Scientist: This face of the target sets a mixed problem. Aromatic and greasy side chains sit among lysines and an arginine, so a binder has to cover the first group and answer the charge of the second. The target is an excisionase from Bdellovibrionota, perhaps one domain of it: MIETTTERILLNSKELAIKLGVPVNTVYYWVSKNEIPYIKAGKHNRFDYEEVMAYFKQKTQKREFK
Scientist: The starting binder is an antibody Fv, heavy chain (HC) then light chain (LC): VH: QVQLQESGPGLVKPSETLSLTCTVSGGSVDEFLLFWGWIRQPPGKGLEWIGSILRYSITRYNPSLKSRVTISVDTSKNQFSLKMNSMTAADTAVYYCARLPFDFDDDVEYGPLQYFDYWGQGTLVTVSS VL: QSALTQPPSVSGAPGQRVAISCTGSSADILGGSPVHWYQQLPRTAPKLLIYGNSKRASGVPDRFSGSQSGTSASLVITGLQPEDEADYFCQSLESSLAALVFGTGTKVTVL

In silico complex, binder last:
């Protein structure tokens, strides 16, 4: 029987930028300021989209919209 | 309540640079995950997004205008500004500043919503000799 | 270039229903991105009306509703009132360019 490990699918900076609807330089800016959660994999960064969205939502919860 | 007000010249000569300022009150121009945008509307015509800025220097521009547009922030005055080079008669329009929140609705499949919730009153800029 | 096309004008008598379409030139504009709507009364700035396809901004009466399906979105005004005479613009995000795009605009006339 082969044991299977489930791996989390992570986005690179360009993939994240597309899902957030911003230029990739905006993602680079947030990483440089420690204003976005990321995983450092060597010299590249990886992102869990749901973790990013939860973090941004928490950081803006007190903001009045609409 | 957040309010935005445009200021600047109403008349610009052809080939010169337009410079407009938006003063923000009731909020901070430097707030996390808030973008600040410029939109224009030629008389009797539709709306065109010019660009937006996050914080000090993270800009996003309409590709058709990018080569001649600069947007900047002055946090000490709680203002953001538009400069547009090489103005022509085709650039005659009402110019609006507006706030673009990065809105995290419960629908995470679409990503953050990007709309303009507060607008300035607009300022007419005429390009004429 | 991606575009959001609206009819130039629609009209209705008071109390009637009017609908305004907003159609994207590709699925990437409306198939994957929400649409927002603005009302512009004569000689005034645009005002947010509907966001996230169907949510009403603060103070907007429930006779305004929005929806999206495929590459098309719709704004519906029921119980048309004289004060609804205005220009209406849709807006969305073109994700491949990270560009904000406004529709061509629709003038609503109340007869």
């Amino acid at each position: 029987m082969i044991e299977t490990t489930t791996e989390r699918i992570l986005l690179n900076s360009k993939e994240l930028a597309i899902k957030l609807g911003v230029p990739v330089n905006t993602v680079y800016y947030w990483v440089s300021k420690n204003e976005i959660p990321y995983i450092k994999a060597g010299k590249h960064n990886r992102f869990d989209y749901e973790e990013v969205m939860a973090y941004f939502k928490q950081k803006t919860q007190k903001r009045e919209f609409k | 309540q957040v309010q935005l007000q445009e200021s600047g010249p109403g008349l610009v000569k052809p080939s010169e640079t337009l410079s407009l300022t938006c003063t923000v009150s009731g909020g901070s121009v430097d707030e996390f995950l808030l973008f600040w945008g410029w939109i224009r509307q030629p008389p009797g015509k539709g709306l065109e997004w010019i660009g937006s800025i996050l914080r000090y220097s993270i800009t996003r521009y309409n590709p058709s205008l990018k080569s001649r547009v600069t947007i900047s922030v002055d946090t000490s005055k709680n203002q953001f500004s538009l400069k547009m080079n090489s103005m022509t008669a085709a650039d005659t329009a009402v110019y609006y500043c507006a706030r673009l929140p990065f809105d995290f609705d419960d629908d995470v499949e679409y990503g953050p919503l990007q709309y303009f919730d507060y607008w300035g009153q607009g300022t007419l800029v005429t390009v004429s000799s | 270039q991606s575009a959001l096309t609206q009819p130039p004008s629609v009209s209705g008598a008071p109390g009637q229903r009017v609908a305004i379409s907003c159609t994207g030139s590709s699925a990437d504009i409306l198939g994957g991105s929400p649409v927002h709507w603005y009302q512009q009364l004569p000689r005034t700035a645009p005002k947010l009306l509907i966001y996230g396809n169907s949510k009403r901004a603060s103070g907007v009466p429930d006779r305004f509703s929005g929806s999206q399906s495929g590459t098309s979105a719709s704004l519906v005004i029921t119980g048309l009132q004289p004060e609804d005479e205005a220009d209406y613009f849709c807006q969305s995000l073109e994700s491949s360019l990270a560009a904000l795009v406004f529709g061509t605009g629709t003038k609503v006339t109340v007869l």

Colleague: Numbering runs straight along each chain, and any residue without an HC or LC label is the target's. The structures are modelled, and each change is judged by how a structure prediction model rates the interface; nothing here is measured.

Scientist: The first trial pairs HC L54F with HC F104V. In CDR-H2, HC L54 packs against W30. In CDR-H3, HC F104 lies on M53, F56 and K57. What happens?

Colleague: The pair is favored by the calculation and becomes the incumbent. HC F54 now reaches Y29 as well as W30, while the smaller HC V104 keeps all three of its neighbors. HC R55 gains a hydrogen bond to Y29, but HC D106 loses its salt bridge with K57. A larger aromatic ring plausibly suits the Y29/W30 patch, though the trial can't divide the credit.

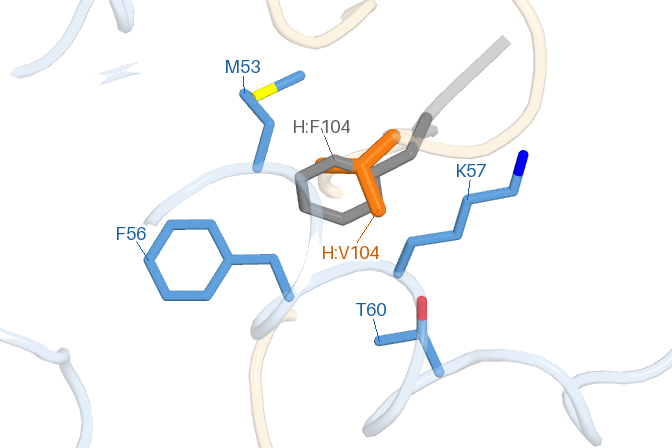
Close-up of HC F104V, with the old side chain gray, the new one orange, and target residues M53, F56, K57 and T60 blue. In every panel, a dashed line is a polar contact in that particular model; the text follows the consensus of the predictions, so the two can differ.

Scientist: Next come HC Y56F in CDR-H2 and HC R99H in CDR-H3. HC Y56 has no steady partner on the target, and HC R99 only grazes E64.

Colleague: This combination ranks far worse, so the incumbent stays. Neither new residue makes a steady contact. Elsewhere, HC R55 loses its hold on Y29 and HC L34 comes away from R63. The model doesn't show why such peripheral changes cost so much.

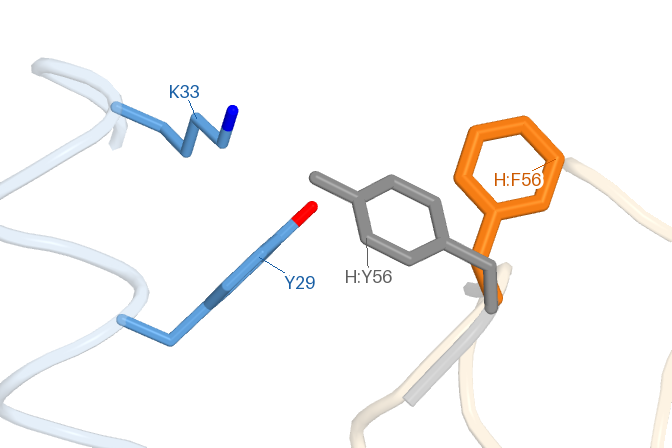
Close-up of HC Y56F, with target residues Y29 and K33.

Scientist: The same HC Y56 becomes D in the following trial, alongside HC P112D. HC P112, in CDR-H3, rests on L20 and M53.

Colleague: The calculation strongly disfavors it, and the incumbent is unchanged. HC D112 still touches L20 but loses M53, even as HC D106 regains its salt bridge with K57. A likely reason is that a charged side chain fits poorly beside greasy L20 and M53, but HC Y56D may share the blame.

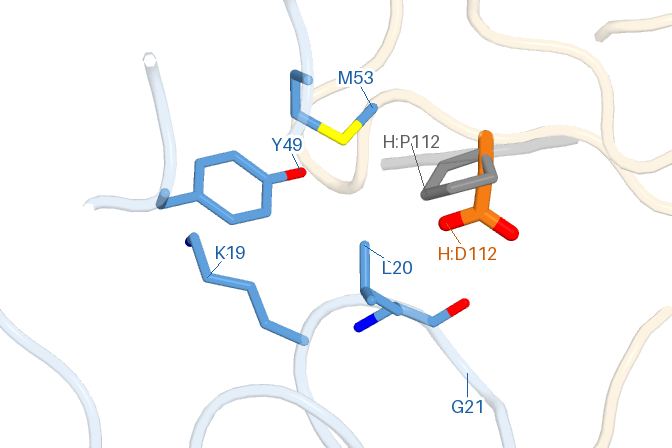
Close-up of HC P112D, with target residues K19, L20, G21, Y49 and M53.

Scientist: What about the opposite charge there? This trial makes HC P112K, together with HC Y118W, also in CDR-H3, where the tyrosine just brushes F65.

Colleague: That is expected to hurt badly, and it isn't carried forward. The model can't place this variant reliably on the target, so there are no new contacts to interpret. Lysine, like aspartate, puts charge where proline met greasy side chains, which may be part of the trouble.

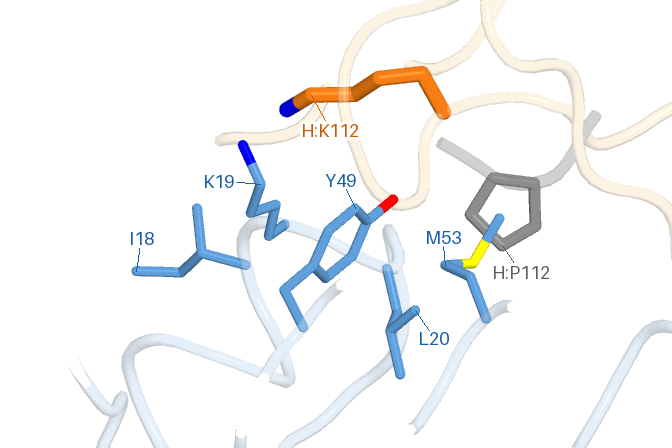
Close-up of HC P112K, laid onto the earlier design's pose, with target residues I18, K19, L20, Y49 and M53.

Scientist: Now HC E31V in CDR-H1 and HC I58Y in CDR-H2. HC E31 forms a salt bridge with R63, and HC I58 packs on T26 and Y29.

Colleague: The two changes together rank worse; the incumbent holds. HC V31 still lies against R63 but can't pair with its charge. HC Y58 keeps Y29 and swaps T26 for N25, while HC R55 lets go of Y29. Losing the charge pair is one plausible cost, though the bulkier residue at HC 58 could matter too.

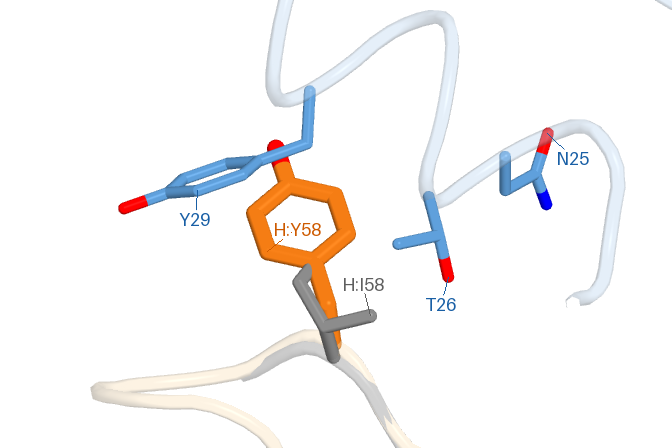
Close-up of HC I58Y, with target residues N25, T26 and Y29.

Scientist: Then a lone change in CDR-H1, HC L33H. The leucine's side chain packs on W30, F56 and T60, and its backbone hydrogen-bonds to R63.

Colleague: It is heavily disfavored, and the incumbent remains. HC H33 keeps only T60, and the backbone bond to R63 goes. Histidine is more polar than leucine, so it probably makes a poorer partner for W30 and F56.

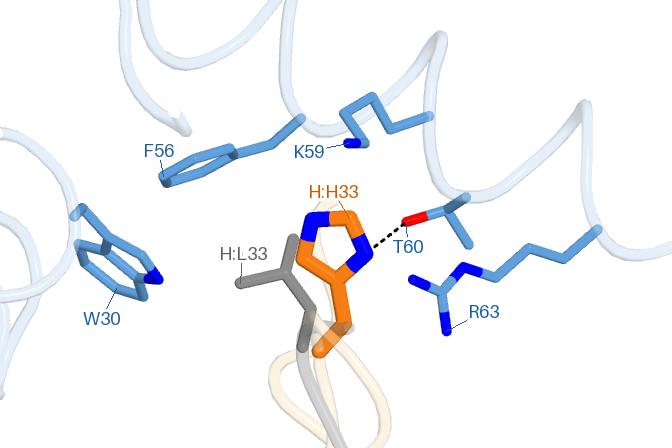
Close-up of HC L33H, with target residues W30, F56, K59, T60 and R63.

Scientist: Its neighbor HC L34 packs on R63. Here HC L34E offers that arginine a negative charge.

Colleague: The salt bridge does form, yet the change ranks worse and is dropped. HC F102 also loses its contact with L20. The contacts don't settle the matter; a new charge pair simply isn't enough here.

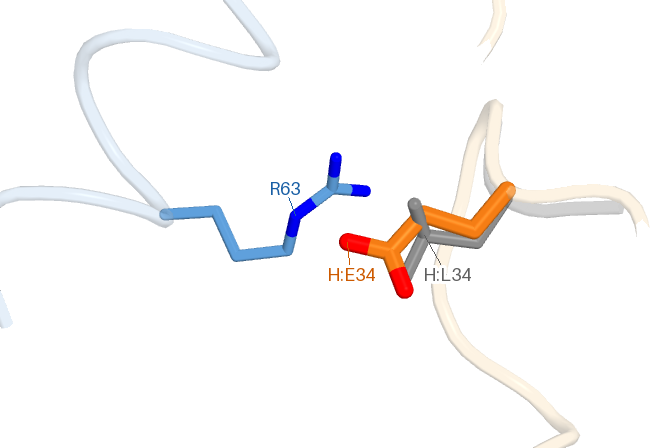
Close-up of HC L34E, with target residue R63.

Scientist: The next trial puts proline at that position, HC L34P, and adds HC Y118F. The old residues are the same leucine on R63 and the tyrosine that skims F65.

Colleague: This one is expected to hurt a great deal, so the incumbent stands. HC P34 hardly meets R63, and HC F118 has no steady contact. HC E31 loses its salt bridge with R63, and HC L33 loses W30. Proline is rigid and may disturb the loop, but HC Y118F came with it.

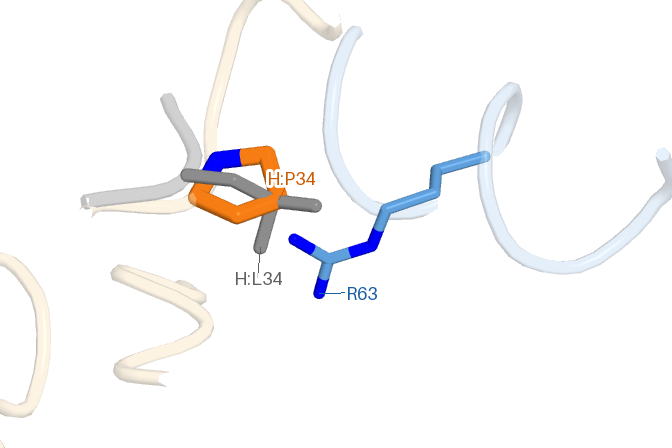
Close-up of HC L34P, with target residue R63.

Scientist: In CDR-H3, HC F102 sits among L20, V22, W30 and F56. How does HC F102Y do?

Colleague: It comes out about level, so it isn't adopted. HC Y102 gains a hydrogen bond to the backbone of L20 but gives up W30, and HC Q114 loses its own bond to L20's backbone. The added polar group seems to trade one contact for another.

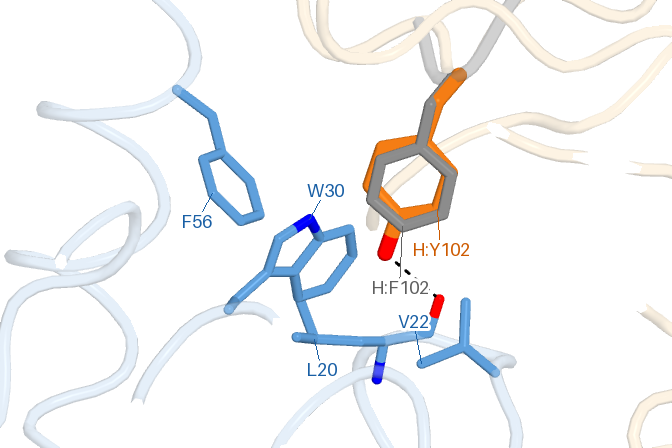
Close-up of HC F102Y, with target residues L20, V22, W30 and F56.

Scientist: HC I58 comes up again as HC I58T, with LC Y51H in the light-chain framework. The isoleucine packs on T26 and Y29; the tyrosine has no steady contact in the incumbent.

Colleague: The calculation disfavors the pair, which goes no further. HC T58 touches the same two residues, but it is smaller and more polar, so it probably covers them less well. LC H51 finds no steady partner, and its share of the loss is unknown.

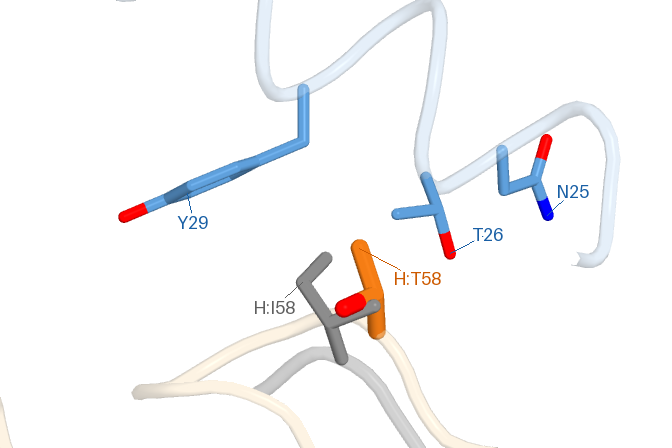
Close-up of HC I58T, with target residues N25, T26 and Y29.

Scientist: On the light chain, LC A98 in CDR-L3 packs on V22 and P23. Does the larger LC A98I change anything?

Colleague: Hardly; it ranks about the same, and the incumbent keeps its alanine. LC I98 meets the same two residues. The extra greasy bulk is tolerated without a visible gain.

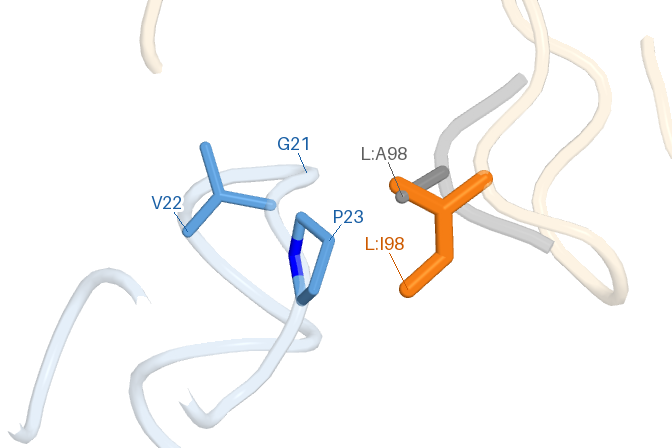
Close-up of LC A98I, with target residues G21, V22 and P23.

Scientist: This trial joins HC Y115K in CDR-H3 to LC L93E in CDR-L3. HC Y115 packs on K66, and LC L93 on G21.

Colleague: Together they rank far worse and are left behind. HC K115 loses its steady contact, and LC E93 scarcely meets G21. HC D106 regains its salt bridge with K57, which doesn't rescue the design. Lysine facing K66 sets like charges near each other, a plausible part of the penalty.

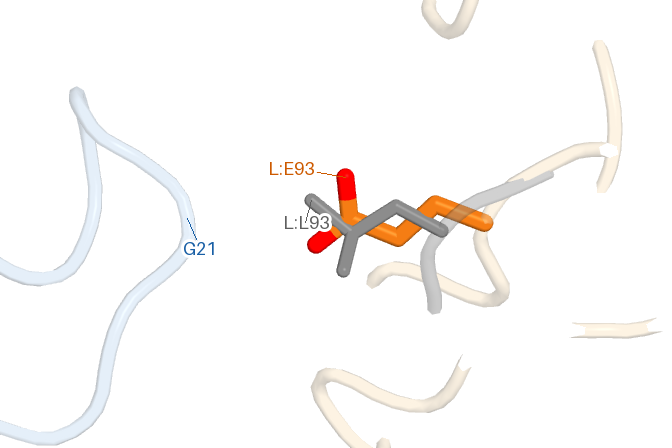
Close-up of LC L93E, with target residue G21.

Scientist: Back in CDR-H1, HC F32S replaces a phenylalanine that packs on E35, F56 and K59 and hydrogen-bonds to R63 through its backbone. With it comes HC G111A in CDR-H3, where the glycine only brushes K19, Y49 and M53.

Colleague: The calculation favors this pair, and it becomes the incumbent. HC S32 hydrogen-bonds to E35, and its backbone bonds to W30. HC F35 and HC F54 now both pack on T26, although HC E31 loses its salt bridge with R63 and HC L34 its packing there. A small polar residue plausibly suits charged E35 better than phenylalanine does, but HC G111A may contribute.

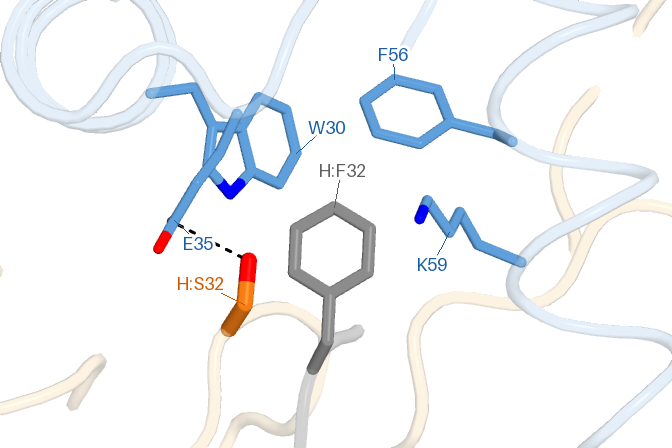
Close-up of HC F32S, with target residues W30, E35, F56 and K59.

Scientist: HC P101, in CDR-H3, makes only slight contact with R63. What does HC P101A do?

Colleague: On its own it ranks better and is carried forward as the incumbent. HC A101 touches R63 just as lightly, while HC F35 loses V22 and HC F102 loses L20. The contacts don't explain the gain; alanine's greater backbone freedom is only a possibility.

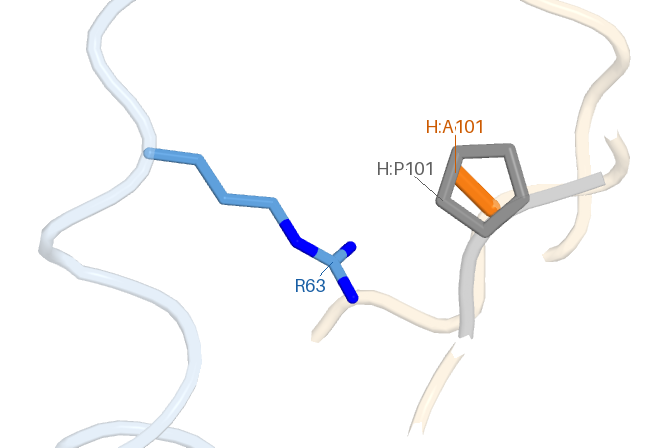
Close-up of HC P101A, with target residue R63.

Scientist: HC L33 returns as HC L33F, with HC Y110K in CDR-H3. The leucine packs on W30 and F56 and keeps its backbone bond to R63; HC Y110 bonds to Y49 through its backbone.

Colleague: The double change ranks worse, so it is set aside. HC F33 adds K59 and T60 to its contacts, and both backbone bonds survive. But HC V104 loses its backbone bond to T60, and HC E109 now lies near E50, a like charge. More contact at HC 33 doesn't bring a better result, at least in this company.

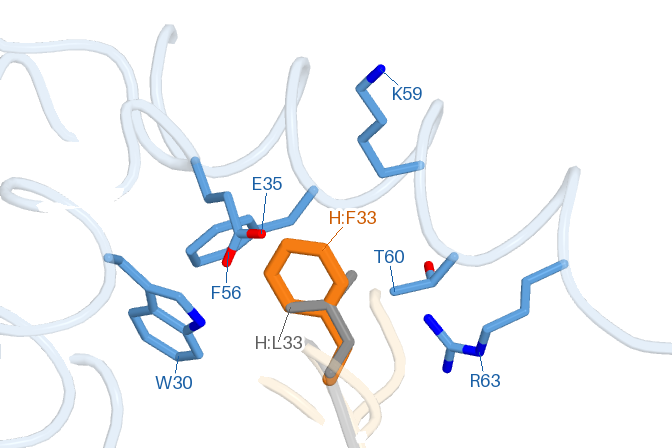
Close-up of HC L33F, with target residues W30, E35, F56, K59, T60 and R63.

Scientist: And HC Q114N, also in CDR-H3? The glutamine's side chain hydrogen-bonds to the backbone of L20 and G21.

Colleague: It is expected to hurt, and the incumbent stays. HC N114 barely reaches either residue, though HC F102 regains L20. Asparagine carries the same amide on a shorter side chain, which probably costs the bonds.

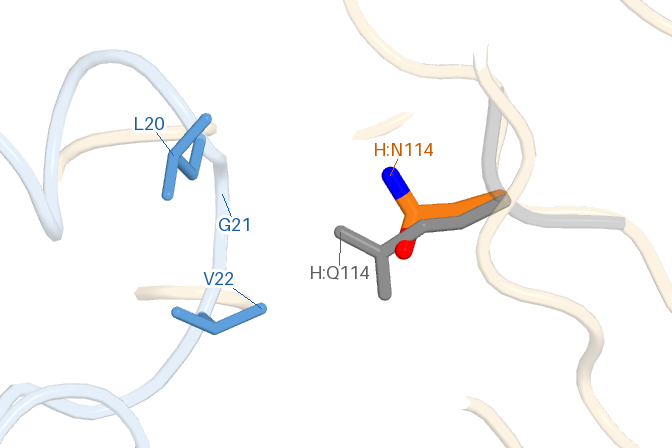
Close-up of HC Q114N, with target residues L20, G21 and V22.

Scientist: So which design ends up best?

Colleague: The one that came out of HC P101A. It carries HC F32S, L54F, P101A, F104V and G111A, and is predicted to be far better than the start: VH: QVQLQESGPGLVKPSETLSLTCTVSGGSVDESLLFWGWIRQPPGKGLEWIGSIFRYSITRYNPSLKSRVTISVDTSKNQFSLKMNSMTAADTAVYYCARLAFDVDDDVEYAPLQYFDYWGQGTLVTVSS VL: QSALTQPPSVSGAPGQRVAISCTGSSADILGGSPVHWYQQLPRTAPKLLIYGNSKRASGVPDRFSGSQSGTSASLVITGLQPEDEADYFCQSLESSLAALVFGTGTKVTVL

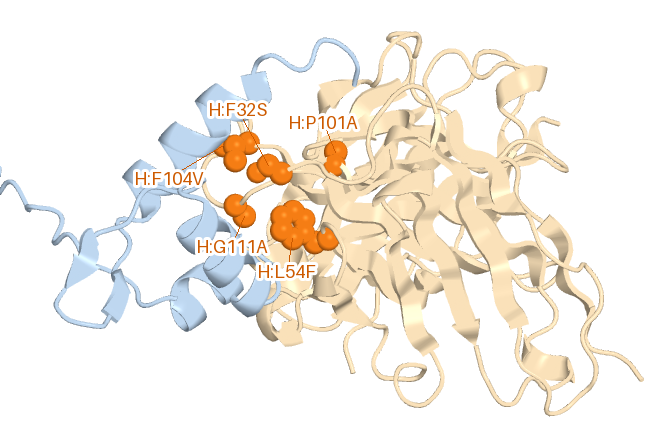
The whole final complex, with the target pale blue, the binder pale orange, and the side chains that differ from the start shown as orange spheres.

Scientist: What does this target want from a binder, then?

Colleague: The predictions favor greasy side chains over its greasy center. HC L33 covers W30 and F56, and histidine there is costly. HC F54 lies on T26, Y29 and W30, HC I58 on N25, T26 and Y29, and HC V104 on M53, F56 and K57. At HC 102, phenylalanine and tyrosine rank alike.

Around that center, polar groups need matching partners. HC S32 and HC R55 answer E35, HC D103 pairs with K66, and HC D106 with K57. HC Q114 needs its full length to reach the backbone of L20 and G21.

At HC 112, the predictions favor proline over either charge, though both charged variants came with a second change. Lysine at HC 115 and glutamate at LC 93 also look unwise, but they were only tried together. Finally, don't just count contacts: HC L34E gains a salt bridge and still ranks worse, while HC P101A ranks better with fewer contacts.